# Nanobody substitutions against FliW

Our target is the bacterial flagellar assembly factor FliW: MKINTLQFGKLEYDENQIVKFPEGILGFEELKEYLLIKTDNELFYWLTSVDNPNVAFPLIGIRLIDSEFLEKPDSEAFGIVKLDKDPLNITVNLKAPVYINQEIKEGFQTVLDEDKYPVSYQLFKED

Our starting nanobody, numbered sequentially along its chain, is: QVQLVESGGGVVQPGRSLRLSCAASGFRIIFFVMGWYRQAPGKQRELVARIGPTISTTNYADSVKGRFTISRDNSKNTMYLQMNSLKPEDTAVYYCAADLGLGPDDEVTYWGQGTQVTVSS

Predicted structure:
């Protein structure tokens, strides 16, 4: 199977690489099938819709930011990255993590009830 | 304000060593891919060495392998280039660079102003 991605051009993939999101992602609920593509950086991924490859979410593992973040069994928690040309404006959504179970190739997004996780965590801001 | 500031350049004889430093301010280099580029007179700027957020993601231009070592210290927000066995063809302005490395056509996000390295008798 082939996909034409914005970031990497044409890629080949097998059907068993598809990560299914039965409930979709907030704002894009109609898109149910994604590829999780690792970047050359190796800490960031692109979650790219199979049906609409122009829809892609940059992800970073939340435990790289908060090592004590509670994950689901067999699932890694990712924050969606909001990119910007100025890295000081780059943020990560810690309030609505994306969980991915790579064993069964399923994922879901949820909104946390707690106030301690911001929607717009500034990833590169110097303290 | 965001800055990358190089230091450690100079004039040296062939076979000698220099250590370049790149101090970043206004942002944290953690999670960035950092790199050294150089530009000799009349030539295009070229990649010399690149280091990702993990130490295992390092790359060198063939012309410097075994002679140059890139490193980073995230706690000091600084990247280094140890240049050993310097040759006249290493003469160039050396630039510090930062990018996220998110795709094959990545643009460098920040450039330093450069530091001159001159290797001559």

Every structure and change in binding we discuss is predicted by computation, not measured.

## R28H/Y110D

We begin with two nanobody residues. Arg28, in CDR1, hydrogen-bonds to FliW's backbone from Leu123 to Lys125, while Tyr110, in CDR3, contacts its Asp86 and Pro87. The R28H/Y110D variant's predicted engagement likely fades, so we keep the starting design. No reliable pose emerges, and either substitution could be responsible.

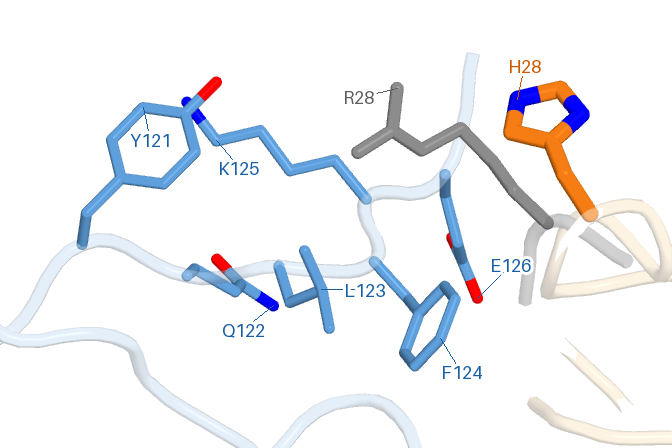
R28H beside FliW's Tyr121 through Glu126, with the old side chain gray, the new one orange and target residues blue. In every panel, a dashed line is a polar contact in that particular model; only those that persist from model to model count as bonds in the text.

## R28D

Now Arg28, which also rests against FliW's Lys125 and Glu126, becomes aspartate. This binder is predicted to stick about as well as the start, which we retain. Asp28 only grazes FliW's Phe124, and some contacts elsewhere disappear. A new backbone hydrogen bond from the nanobody's Gln1 to the target's Glu126 may partly compensate.

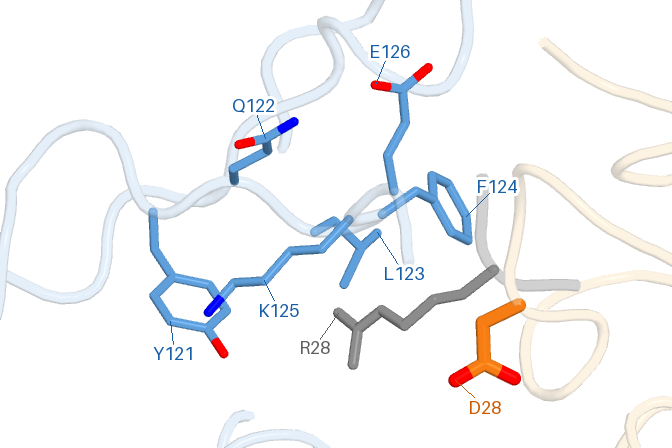
R28D near FliW's Leu123, Phe124 and Lys125.

## Y110G

Y110G removes the side chain that hydrogen-bonds to FliW's Asp86 and leans on Pro87. The computed outcome, against the start, is a loss. The pose is uncertain, but glycine probably sacrifices useful packing and loosens the loop.

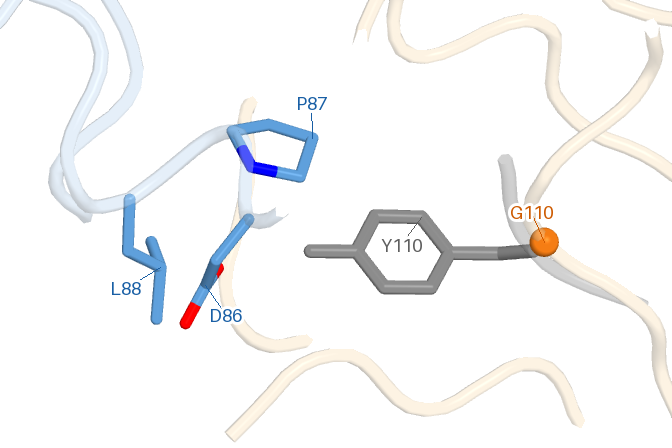
Y110G laid onto the earlier pose, near FliW's Asp86, Pro87 and Leu88.

## R28Y

Back at Arg28, tyrosine replaces the side chain that bonds to FliW's backbone. Modelled engagement likely weakens, and we set the variant aside. There is no dependable pose. Since aspartate is tolerated, the ring's bulk may matter more than the missing charge.

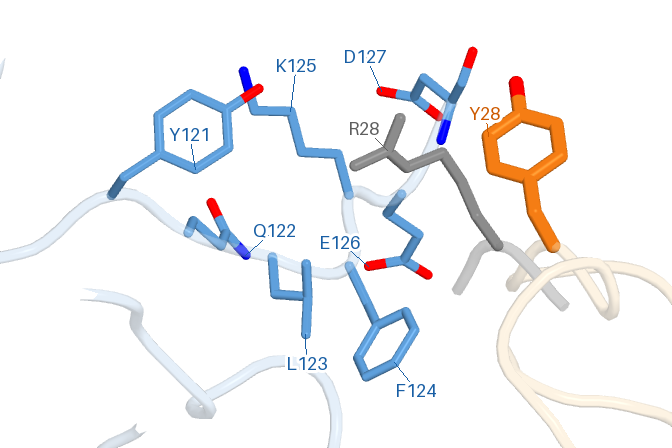
R28Y alongside FliW's Tyr121 through Asp127.

## F32Y/T54G

Here we change Phe32 in CDR1, which touches FliW's Pro87 and Phe124, and Thr54 in CDR2, which touches its Leu43. The binder bearing F32Y/T54G is expected to stick worse than the start. Burying a hydroxyl or losing threonine's contact could each cost something, but no trustworthy structure helps us choose.

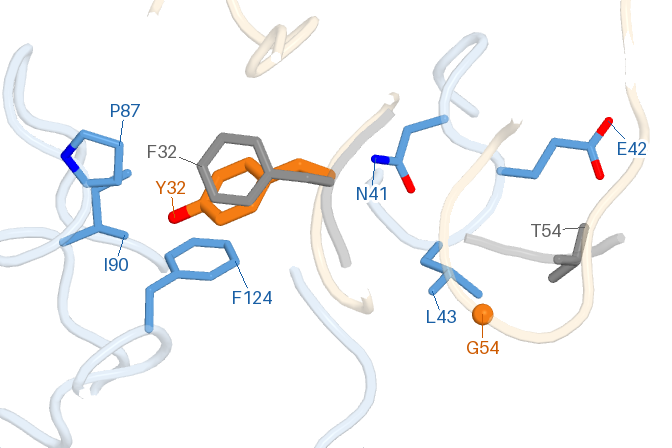
F32Y/T54G laid onto the earlier pose, with FliW's Leu43, Pro87 and Phe124.

## F32S/G101S

Serines now replace that same Phe32 and CDR3's Gly101, whose backbone bonds to that of FliW's Asn41. Relative to the start, the predicted result is a loss. Without a settled pose, we can only suspect lost aromatic packing, a constrained loop, or both.

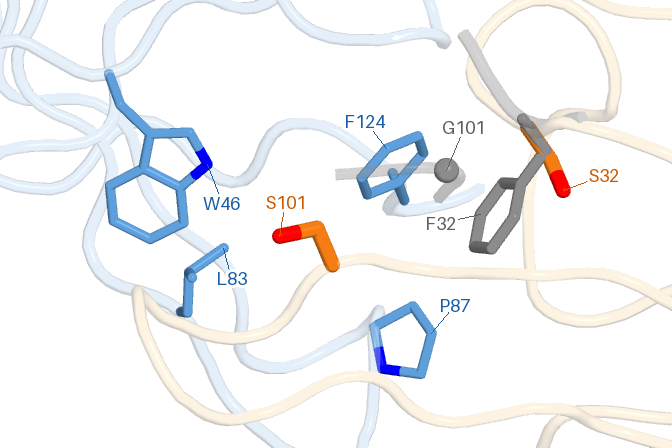
F32S/G101S laid onto the earlier pose, with FliW's Trp46, Leu83, Pro87 and Phe124.

## F32K

What if Phe32 alone changes, offering lysine to FliW's Pro87 and Phe124? Computed engagement likely fades, so phenylalanine stays. The geometry is unresolved, but this nonpolar patch plausibly prefers a ring to a charged chain.

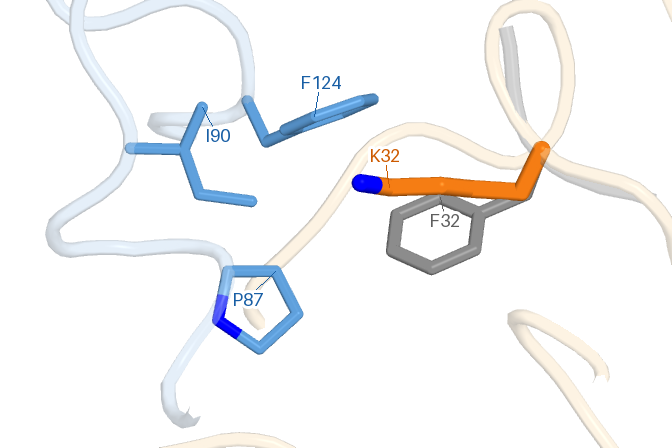
F32K laid onto the earlier pose, near FliW's Pro87, Ile90 and Phe124.

## G26N/I30E

Both of these substitutions lie in CDR1, where Gly26's backbone bonds to FliW's Glu126 and Ile30 has no lasting target contact. This binder is predicted to hold about as well as the start, and we carry neither forward. Asn26's backbone bonds to FliW's Asp127 instead, and Glu30 brushes its Leu43, suggesting a roughly even trade.

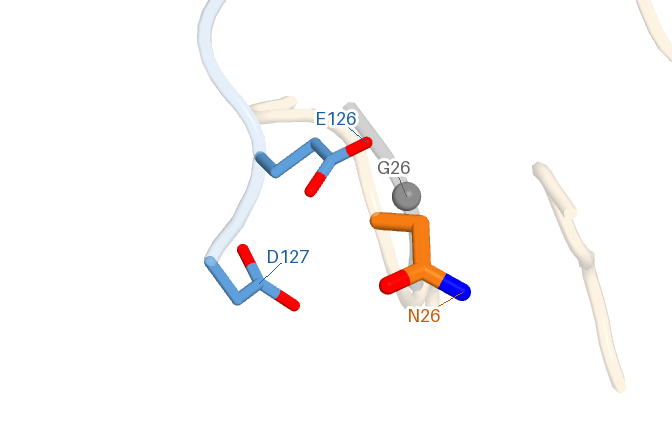
G26N beside FliW's Glu126 and Asp127.

## P53E

In CDR2, glutamate replaces Pro53, which sits against FliW's Asn41 and Leu43. The modelled outcome is a loss against the start. We have no firm pose, though proline may supply both loop shape and a nonpolar surface that glutamate lacks.

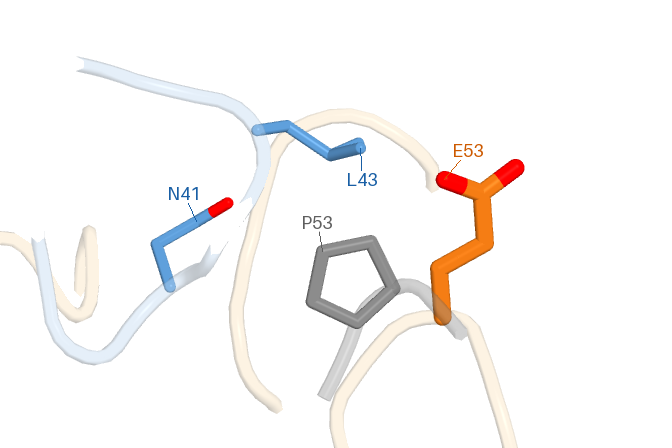
P53E laid onto the earlier pose, beside FliW's Asn41 and Leu43.

## L102F

CDR3's Leu102, nestled among FliW's Phe44, Trp46 and Leu83, becomes phenylalanine. Predicted engagement likely remains steady, and we keep leucine. Phe102 still meets Phe44 and Leu83 and retains the backbone hydrogen bond to Trp46, though it loses packing there. The pocket apparently accepts a larger hydrophobic group without rewarding it.

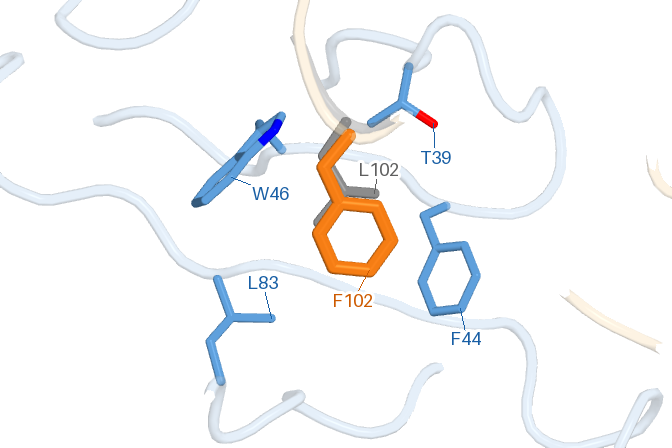
L102F among FliW's Thr39, Phe44, Trp46 and Leu83.

## R28T/L102F

We pair that pocket substitution with threonine in place of Arg28, the partner of FliW's Leu123 to Glu126. This binder is expected to stick worse than the start. Because L102F alone is neutral, suspicion falls on Thr28 or the combination, but no reliable pose shows why.

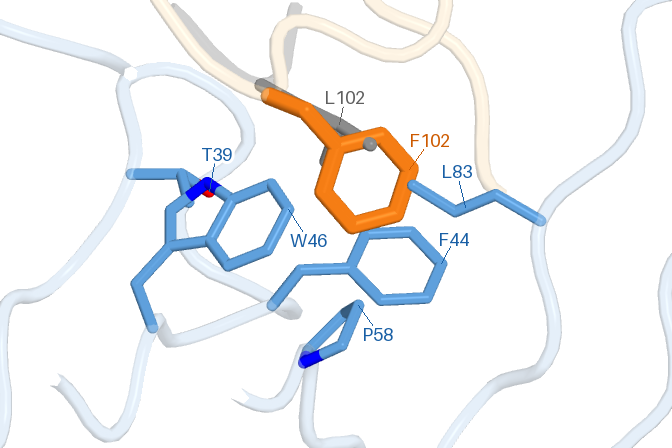
L102F in the paired variant, near FliW's Phe44, Trp46, Pro58 and Leu83.

## P104R/V108E

Two charges enter CDR3, where Pro104 lies against FliW's Gln7 and Phe8, and Val108 has no regular partner. Against the start, the computed outcome is a gain, making this the best design so far. Arg104 skims FliW's Gln7 and Leu83, while Glu108 meets its Lys85. Opposite charges may help there, although no salt bridge appears and neither substitution is tested alone.

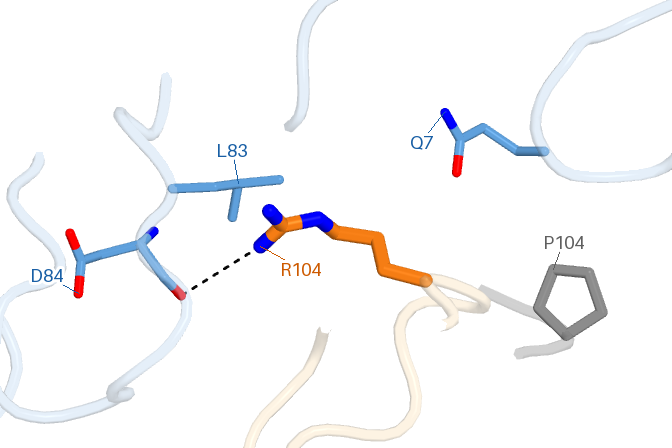
P104R near FliW's Gln7, Leu83 and Asp84, with the old binder laid onto the new pose.

## I30R

With P104R/V108E in place, arginine replaces Ile30, which makes no consistent contact with FliW. Modelled engagement likely fades sharply, so isoleucine stays. The pose is uncertain, and the contacts do not explain the drop.

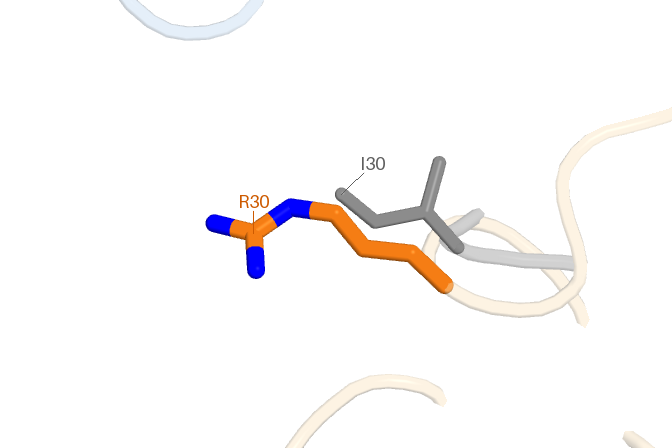
I30R laid onto the earlier pose, with no target residue close enough to draw.

## T57K

In CDR2, Thr57 rests against FliW's Glu42, and we make it lysine. This binder is predicted to stick far better than the best design so far, and takes its place. Lys57 forms a salt bridge with Glu42, probably outweighing the hydrogen bond that the nanobody's Ser56 loses to that residue. Farther away, its Phe27 gains contact with FliW's Pro87, and its Tyr110 with FliW's Asp84 and Lys85.

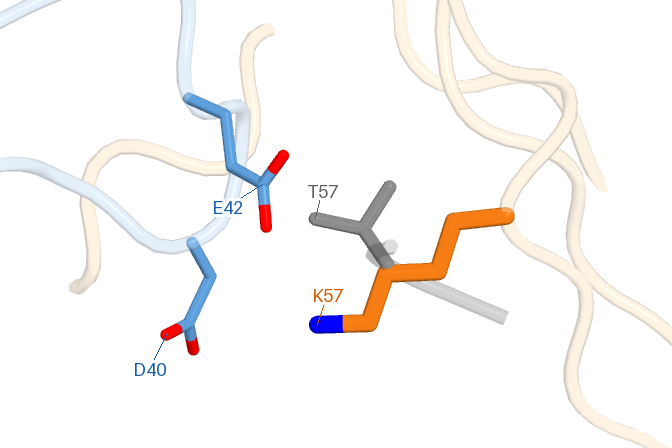
T57K beside FliW's Asp40 and Glu42.

## F31L/R104L

Next, two residues become leucine. CDR1's Phe31 fits among FliW's Leu43, Phe44, Ile60, Leu64, Leu123 and Phe124, while CDR3's Arg104 now lies against Gln7 and Trp46. Compared with the best design so far, the predicted outcome is a large loss. Leu104 keeps both partners, but Leu31 packs only against Leu123 and Phe124, and neighbouring CDR1 contacts slip. An underfilled pocket is a plausible cause, though we cannot separate the two substitutions.

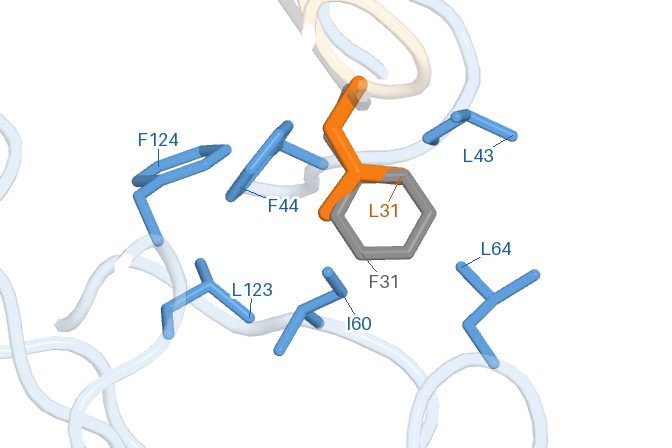
F31L among FliW's Leu43, Phe44, Ile60, Leu64, Leu123 and Phe124.

## G101S/G103L

Two CDR3 glycines acquire side chains. At this stage Gly101 lightly contacts FliW's Thr39 through Asn41, and Gly103 grazes its Gln7. Computed engagement likely falls steeply, so both glycines stay. No convincing pose results; perhaps the loop needs their small size or backbone freedom.

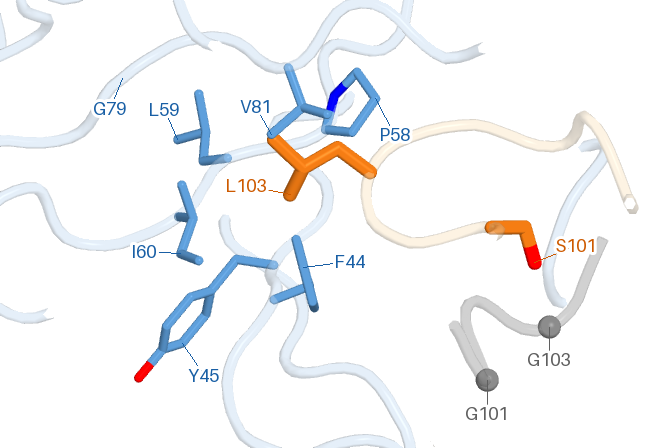
G101S/G103L laid onto the earlier pose, near FliW's Phe44, Tyr45, Pro58 and Val81.

## G26Y

Tyrosine replaces CDR1's Gly26, whose backbone bonds to FliW's Glu126. This binder is predicted to stick better than the best design so far, and we keep it. Tyr26 preserves that bond, while the nanobody's Tyr110 loses one to FliW's Asp84 backbone. These contacts leave the improvement unexplained.

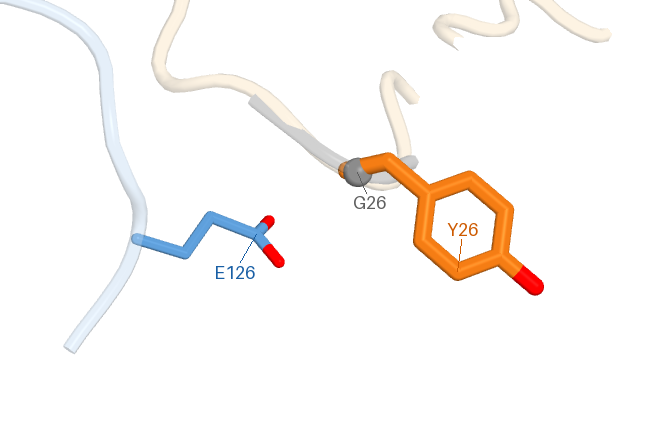
G26Y beside FliW's Glu126.

## G26Y/T57K/P104R/V108E

Our best design overall combines these four substitutions and is predicted to bind far better than the start: QVQLVESGGGVVQPGRSLRLSCAASYFRIIFFVMGWYRQAPGKQRELVARIGPTISKTNYADSVKGRFTISRDNSKNTMYLQMNSLKPEDTAVYYCAADLGLGRDDEETYWGQGTQVTVSS

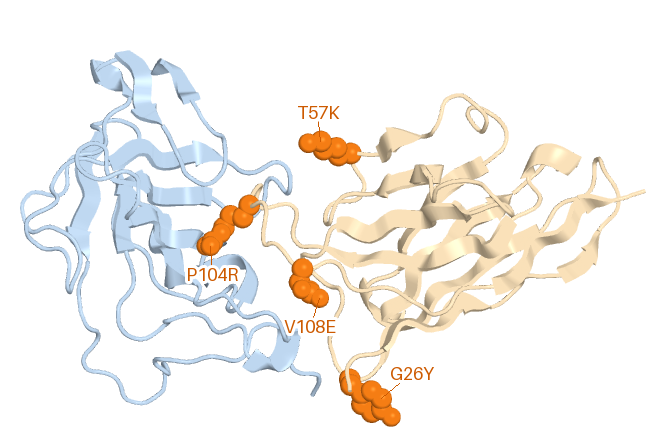
The whole complex, with FliW pale blue, the nanobody pale orange and the G26Y/T57K/P104R/V108E side chains as orange spheres.

So what does FliW want from a binder? The predictions favor a hydrophobic core: Phe31 filling the pocket between the target's Leu43 and Phe124, Phe32 against its Pro87, and leucine or phenylalanine at 102 beside its Phe44 and Leu83. They also favor Tyr110 against the target's Pro87, and Pro53 against its Asn41 and Leu43.

Around that core, the clearest preference is a positive lysine at 57, facing FliW's Glu42. The nanobody's Tyr26 is favored too, as are Arg104 and Glu108 together. Its Arg28 bonds to the target's backbone, although aspartate is tolerated there.

The predictions argue against giving the nanobody tyrosine at 28, arginine at 30, lysine at 32, glutamate at 53 or glycine at 110. With less certainty, since the substitutions come in pairs, they also discourage shrinking Phe31 or adding side chains to the glycines flanking Leu102.